Student: The surface this nanobody covers on its target, a tail assembly protein, is largely helical, with aromatic and aliphatic side chains alongside charged ones.

The target sequence is: MIITTKDLQPVSYCARGARRWFAEHGLDWSKFVFEGLPEEDILATGDPMAIKLVEEARRRAAEEDK

The starting nanobody is: EVQLAESGGGLVEPGGSLRLSCAASGRTSSILIMGWGRQAPGKQRELVATIYDDGTLEYVDSVKGRFTISRDNAKNTVYLQMNSLKPEDTAVYYCNALWIDSRGLLQVSWGQGTQVTVSS

In silico complex, binder last:
């Protein structure tokens, strides 16, 4: 599953925090923003926030299919 | 809302140069990132060059040293100077932007695209 900024839901203030979080975990912020990232890459960080992000994306995708 | 309009594409011989322009309009003060992606026939769109609001620049490895992204903040315009063009640079080039809407949510815009063809 591709995770995008729609799954992040930040204001500009949170956007800078998200960019830093991505950099700290070796994730490409610009690729995430404009293309999205595979959930596997996000989950590979092992961080609890990555799990939360992927679960929100899965929940939202299931809602939109209905 | 942020709208993007590209220009400057065309047909050029290998080794030639082109300069692409992207004018942003609308909520331009809320833009955090601007840049360029490209899509070659039969391929997925890839990022080419990105400029952040703090001035940080990023390029895909295949264009480093050949392409330069720049920004004119007064005109809300970004440019892509493409030098030493190769046939593999042939693609539709799209401008992109990350911006914040009136609700505080992150939004992404892509332009309509401009064709760049590098052919001998």
């Amino acid at each position: 599953m591709i995770i995008t900024t729609k799954d992040l839901q930040p204001v500009s203030y949170c956007a800078r925090g998200a960019r830093r979080w991505f950099a700290e975990h070796g994730l490409d912020w610009s690729k995430f923003v404009f293309e999205g990232l595979p959930e596997e890459d996000i989950l590979a960080t092992g961080d609890p926030m990555a799990i939360k992000l992927v679960e929100e994306a899965r929940r939202r995708a299931a809602e939109e299919d209905k | 809302e942020v709208q993007l309009a590209e220009s400057g594409g065309g047909l050029v011989e290998p080794g030639g140069s082109l300069r692409l322009s992207c004018a942003a309009s609308g909520r331009t003060s809320s833009i955090l990132i601007m840049g360029w992606g490209r899509q070659a026939p039969g391929k997925q769109r890839e990022l080419v060059a990105t400029i952040y609001d703090d001035g940080t620049l990023e390029y895909v490895d295949s264009v480093k040293g050949r392409f330069t992204i720049s920004r004119d903040n007064a005109k809300n315009t970004v440019y892509l100077q493409m030098n030493s063009l190769k046939p593999e640079d042939t693609a539709v080039y799209y401008c992109n932007a990350l911006w914040i809407d009136s609700r505080g949510l992150l939004q992404v815009s892509w332009g309509q695209g401009t064709q760049v063809t590098v052919s001998s």

How do they meet?

Tutor: Every structure here is computed, and every effect on binding is a prediction rather than a measurement. Numbering runs sequentially along each chain, not by an antibody scheme. The target's Phe34 lies against the binder's Ile33 in CDR1, Asn96 and Val108 in CDR3, and framework Leu47 and Trp110. CDR3 also reaches target Val33 and Ala15, while CDR2 faces Arg19, Asp28, Trp29 and Ser30. Each mutant is made from, and compared with, the best design so far, the incumbent.

Student: What does Leu98Phe in the binder's CDR3 do?

Tutor: It is predicted to bind more weakly. Leu98 rests against target Val33, but with phenylalanine the model cannot place the binder reliably, so there are no new contacts to explain the loss.

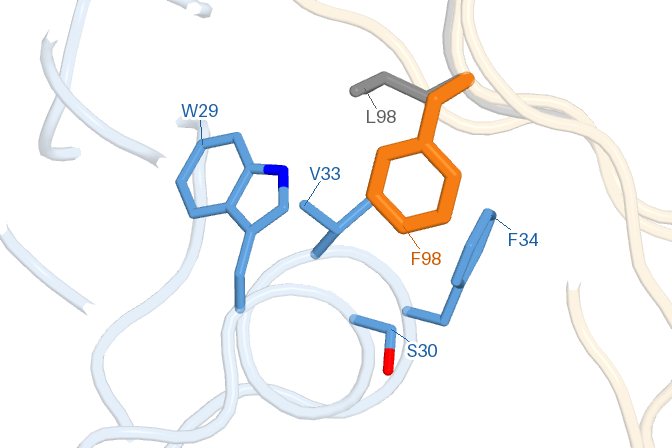
Leu98Phe is overlaid on the incumbent's pose near target Trp29, Val33 and Phe34, with the old side chain gray, the new one orange and target residues blue. Only one of the repeated predictions is pictured each time, with dashes for its possible hydrogen bonds; the discussion ignores those that don't recur across predictions.

Student: And Thr50Gly + Ala97Leu?

Tutor: The pair is predicted to be damaging. Thr50 in CDR2 only grazes target Ser30, as Ala97 in CDR3 does Phe34, and the mutant's position is uncertain. Glycine may loosen the backbone, or leucine may crowd its neighbours.

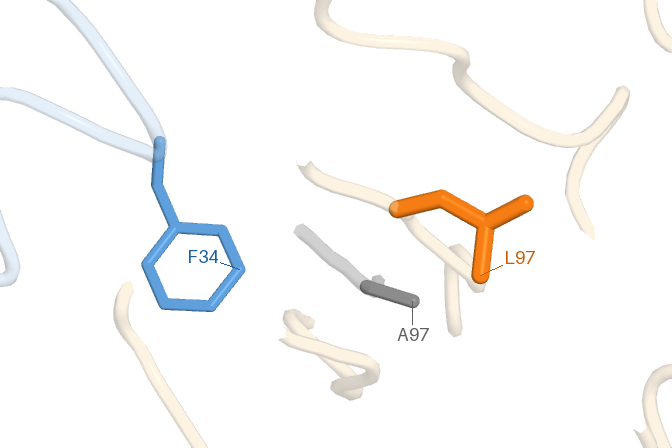
Ala97Leu is shown beside target Phe34.

Student: How does Tyr52Gln in CDR2 fare?

Tutor: It is predicted to be tolerated, with no clear gain, so it is not kept. Tyrosine lies against target Arg19 and Trp29. Glutamine loses Trp29 but stays against Arg19 and hydrogen-bonds to it, which may compensate for the missing ring.

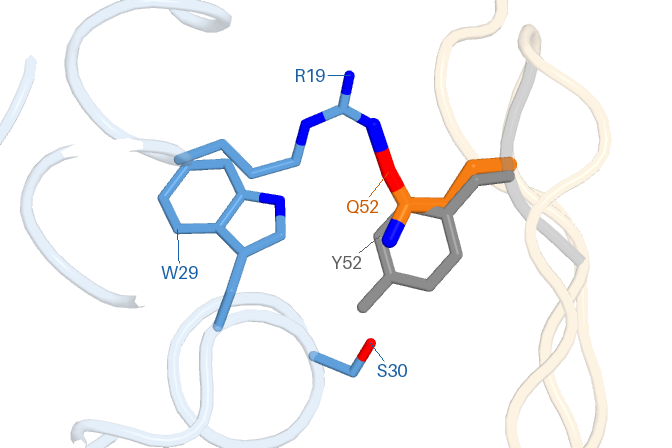
Tyr52Gln is shown with target Arg19, Trp29 and Ser30.

Student: What about Tyr52Lys + Thr56Arg in that loop?

Tutor: By the model, this mutant is less likely to bind. Tyr52 contacts target Arg19 and Thr56 brushes it, so both new positive charges could be repelled there. That is an inference, since no dependable complex emerges.

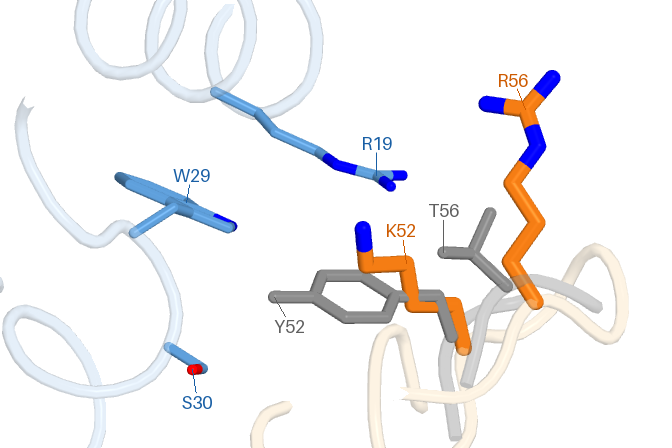
Tyr52Lys + Thr56Arg is overlaid on the incumbent's pose near target Arg19, Trp29 and Ser30.

Student: What happens with Glu58Gly, also in CDR2?

Tutor: Predicted binding is about the same, and the incumbent stays. Glu58 hydrogen-bonds to target Ser30 but sits near the like charge of Asp28. Glycine makes no lasting contact, so losing a bond and relieving a repulsion may cancel out.

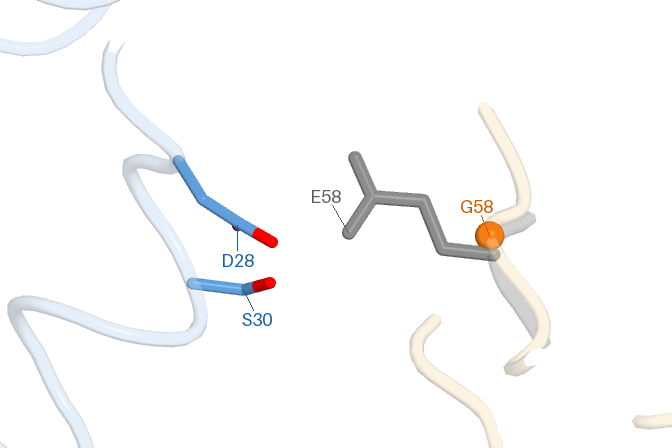
Glu58Gly is shown with target Asp28 and Ser30.

Student: And Tyr52Phe + Leu98Tyr?

Tutor: Weaker binding is predicted. Position 52 loses its hydroxyl near target Arg19 and Trp29, while position 98 gains a large, polar-tipped ring near Val33. The new contacts are unresolved, and either replacement could be responsible.

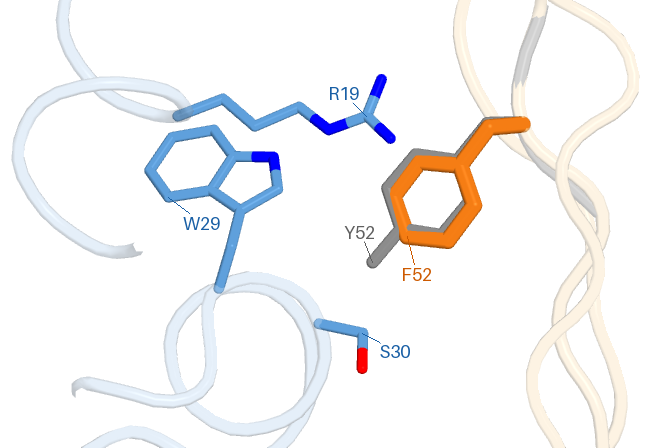
Tyr52Phe is overlaid on the incumbent's pose beside target Arg19, Trp29 and Ser30.

Student: What comes of Leu98Ile + Leu106Ala, both in CDR3?

Tutor: Together they are predicted to be damaging. The leucines touch target Val33 and Ala15 respectively, and the mutant has no settled placement. Branching nearer the backbone at 98 or shortening 106 could spoil that hydrophobic fit.

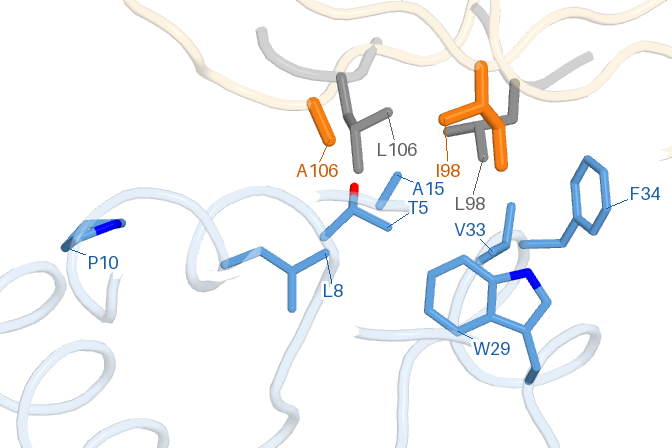
Leu98Ile + Leu106Ala is shown with target residues including Leu8, Ala15, Trp29 and Val33.

Student: How about Tyr52Gln + Val108Thr?

Tutor: The model finds it less likely to bind, and gives no trustworthy arrangement. Since Tyr52Gln alone is tolerated, suspicion falls on Val108Thr or the combination. Threonine resembles valine in shape, but would bring a hydroxyl against the nonpolar Val33 and Phe34 of the target.

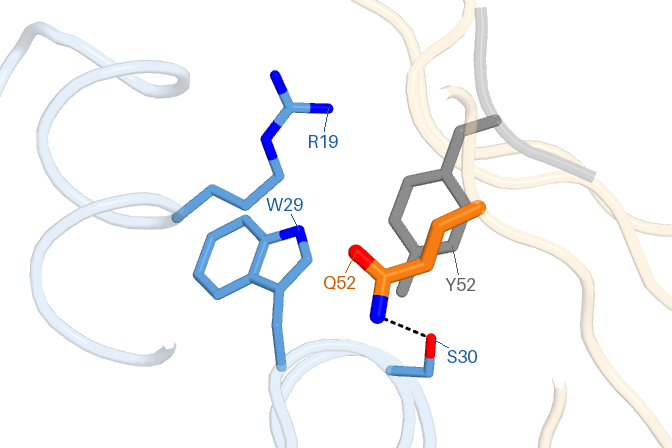
Tyr52Gln appears beside target Arg19, Trp29 and Ser30.

Student: What does Leu106Met do?

Tutor: It is predicted to bind far more tightly and becomes the incumbent. Leucine contacts only target Ala15. Methionine keeps that, adds Thr5, Leu8, Gln9 and Trp29, and forms a backbone hydrogen bond with Gln9. Its longer, unbranched side chain probably follows a surface that leucine cannot reach.

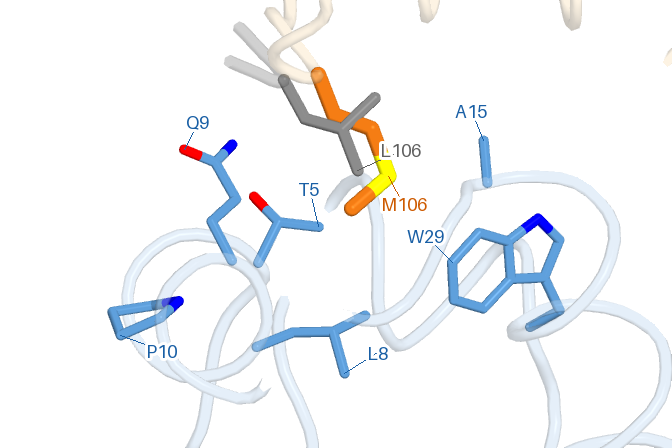
Leu106Met is shown among target Thr5, Leu8, Gln9, Pro10, Ala15 and Trp29.

Student: With Met106 in place, what about Leu98Phe + Leu105Lys?

Tutor: This mutant is much less likely to bind, by the model. In the incumbent's CDR3, Leu98 meets target Val33 and Leu105 meets Gln9, but the mutant cannot be positioned with confidence. Lysine may sacrifice useful packing, though its effect cannot be separated from the ring's.

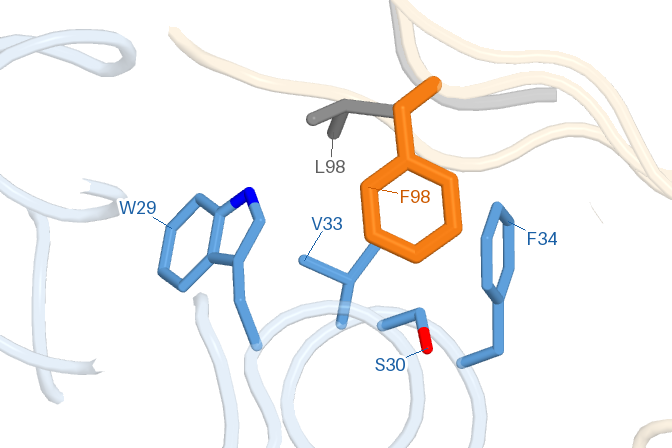
Leu98Phe is overlaid on the incumbent's pose near target Trp29, Ser30, Val33 and Phe34.

Student: And Glu58Lys + Leu98Phe?

Tutor: That pair is predicted to be strongly advantageous, and both join Met106 in the incumbent. Lys58 trades the hydrogen bond to target Ser30 for a salt bridge with Asp28, turning repulsion into attraction. Phe98 extends beyond target Val33 to Ala15, Trp29 and Phe34. Elsewhere, binder Tyr52 gains a hydrogen bond to the Ser30 backbone, and Met106 gives up Trp29. Neither replacement earns the credit alone, and since Leu98Phe harms the starting design, the ring's value seems to depend on its company.

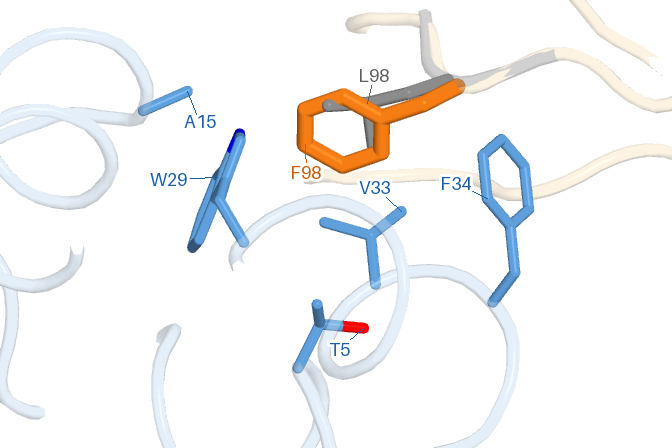
Leu98Phe is shown among target Thr5, Ala15, Trp29, Val33 and Phe34.

Student: What does Ile33Trp do in the binder's CDR1?

Tutor: Far weaker binding is predicted. Isoleucine sits against target Phe34, and with tryptophan the model settles on no clear complex. The indole may be too bulky for a space shared with other binder side chains.

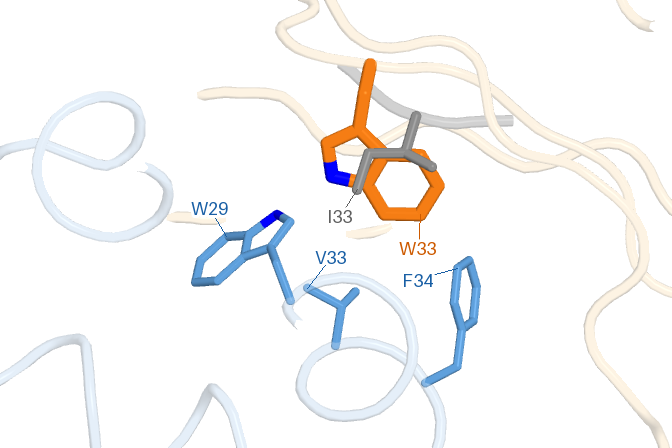
Ile33Trp is shown with target Trp29, Val33 and Phe34.

Student: And Val108Met in CDR3?

Tutor: It is predicted to be severely damaging. Valine fits against target Val33 and Phe34, whereas methionine leaves the binding geometry undetermined. Together with the threonine mutant, this suggests a preference for something both compact and nonpolar.

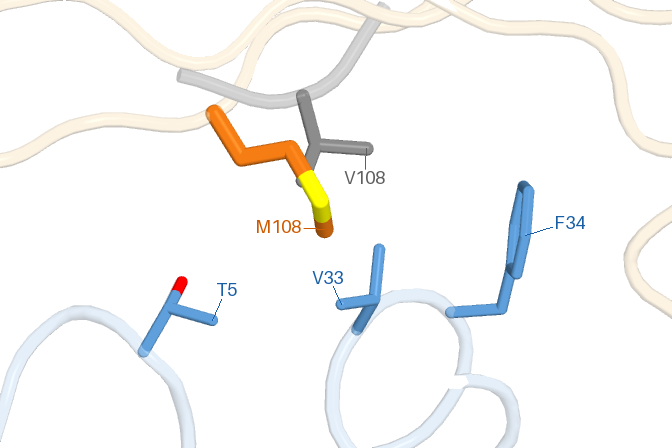
Val108Met is shown with target Thr5, Val33 and Phe34.

Student: How does Thr50Ser + Gly104Tyr fare?

Tutor: It is predicted to bind about equally well and is not carried forward. Like threonine, Ser50 skims target Ser30, and it also brushes Phe34. In CDR3, Tyr104 turns a glancing contact with target Gln9 into a backbone hydrogen bond. Binder Ile33 gains contact with Ser30, but Lys58 loses its salt bridge to Asp28, so gains and losses may balance.

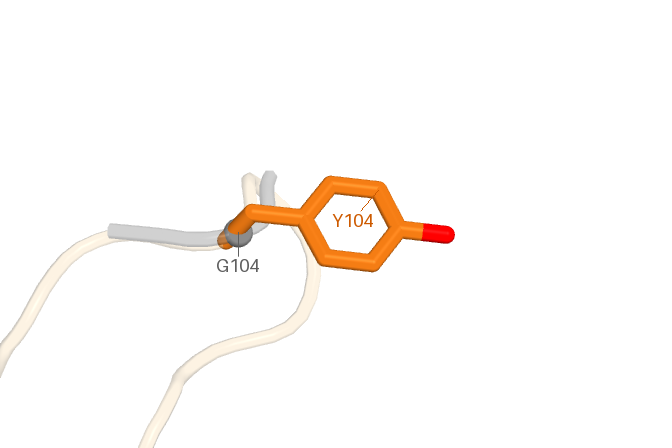
Gly104Tyr is shown with no target residue close enough to draw.

Student: What about Ile33Arg + Tyr52Gln?

Tutor: Binding becomes far less likely, by the model, and no reliable interface emerges. Arginine would put a charge where isoleucine meets target Phe34. Glutamine, though tolerated in the starting design, now replaces a tyrosine that bonds to the target's Ser30 backbone, so both could contribute.

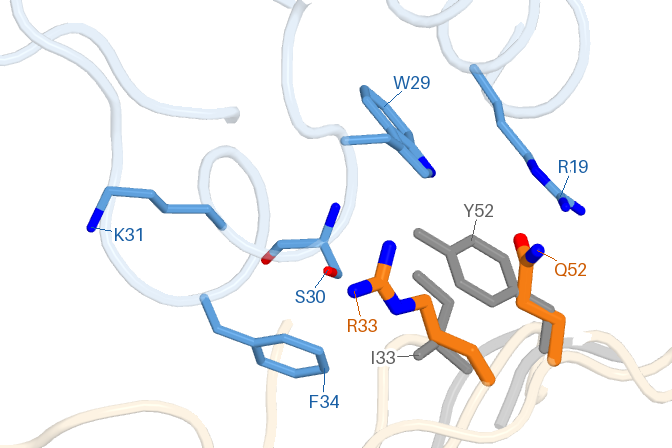
Ile33Arg + Tyr52Gln is overlaid on the incumbent's pose near target Arg19, Trp29, Ser30, Lys31 and Phe34.

Student: And Asn96Arg + Phe98Leu?

Tutor: This mutant is predicted to bind much more weakly. Asn96 lies against target Phe34, and Phe98 spans the hydrophobic patch that includes it. The new contacts are uncertain, but a long, charged arginine may fit poorly there, and leucine may cover less of the patch.

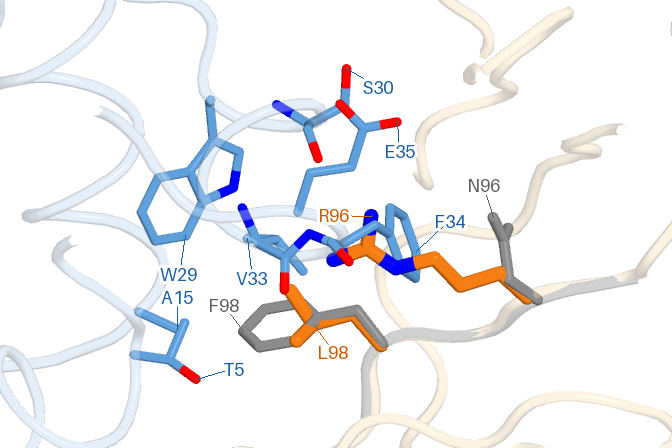
Asn96Arg + Phe98Leu is overlaid on the incumbent's pose near target residues including Ala15, Trp29, Val33 and Phe34.

Student: What if ring and methionine swap places, as Phe98Met + Met106Phe?

Tutor: The swap is predicted to be very damaging. Phe106 preserves methionine's contacts with target Thr5, Leu8, Gln9 and Ala15, including the backbone hydrogen bond. Met98, however, keeps only Val33, losing Ala15, Trp29 and Phe34. Binder Ile33 picks up target Val33, apparently without compensating. The contacts point toward position 98, although neither replacement is isolated.

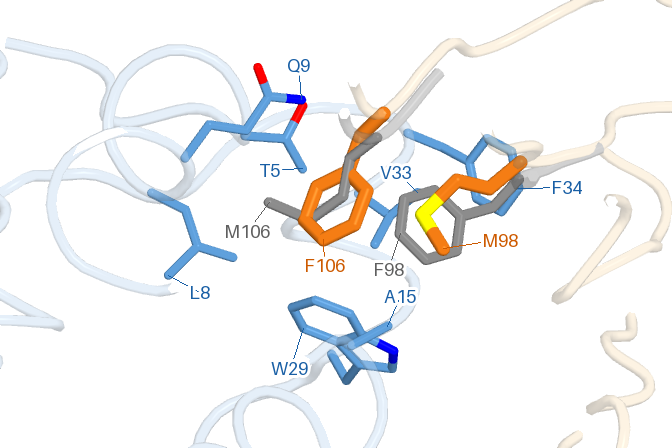
Phe98Met + Met106Phe is shown among target Thr5, Leu8, Gln9, Ala15, Trp29, Val33 and Phe34.

Student: What does Tyr52Phe do on its own?

Tutor: It is predicted to bind far more weakly. Phenylalanine retains the ring that meets target Arg19 and Trp29, but lacks the hydroxyl that presumably bonds to the Ser30 backbone. The mutant's placement is unclear, yet a need for hydrogen bonding here would also fit the earlier tolerance of glutamine.

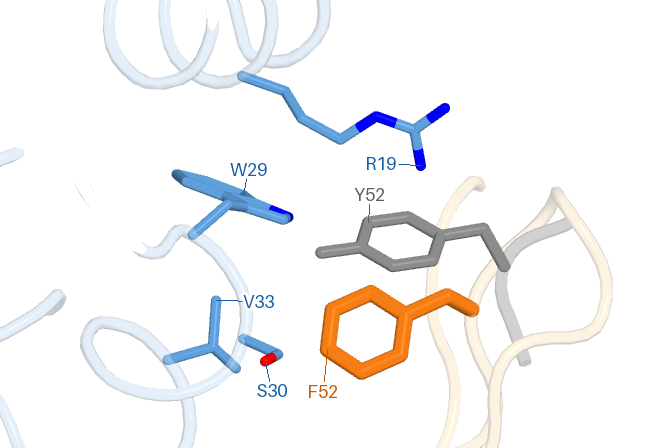
Tyr52Phe is shown with target Arg19, Trp29, Ser30 and Val33.

Student: Which design is best overall?

Tutor: The incumbent carrying Glu58Lys + Leu98Phe + Leu106Met. It is predicted to bind far more tightly than the start, with a confidently modelled interface.

Its sequence is: EVQLAESGGGLVEPGGSLRLSCAASGRTSSILIMGWGRQAPGKQRELVATIYDDGTLKYVDSVKGRFTISRDNAKNTVYLQMNSLKPEDTAVYYCNAFWIDSRGLMQVSWGQGTQVTVSS

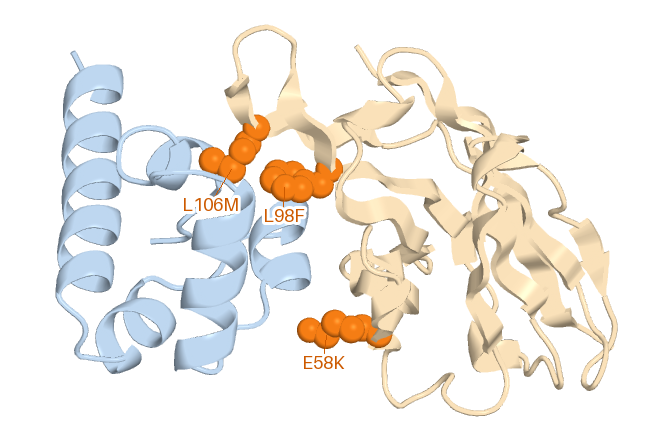
The whole final complex is shown with the target pale blue, the binder pale orange and the side chains of Glu58Lys + Leu98Phe + Leu106Met as orange spheres.

Student: So what does this target want from a binder?

Tutor: The predictions favor a closely fitted hydrophobic centre. Flexible Met106 reaches target Thr5, Leu8, Gln9 and Ala15, while aromatic Phe98, in company with Lys58 and Met106, covers Ala15, Trp29, Val33 and Phe34. The modestly sized, nonpolar Ile33 and Val108 suit target Phe34, which binder Leu47, Asn96 and Trp110 also touch.

Around that centre, they favor complementary polar groups: a hydrogen-bonding side chain at 52, with tyrosine in the best design, and lysine at 58 opposite target Asp28, though one mutant loses that bridge at no net cost. In the final model, binder Asp53 forms salt bridges with target Arg16 and Arg19, and Asp54 with Arg19, but no mutant tests them.

The predictions argue against great bulk at binder position 33, a longer side chain at 108, and removing the hydroxyl at 52. Less certainly, because the evidence comes from paired replacements, they discourage positive charges facing target Arg19 and new charges or hydroxyls against Val33 and Phe34.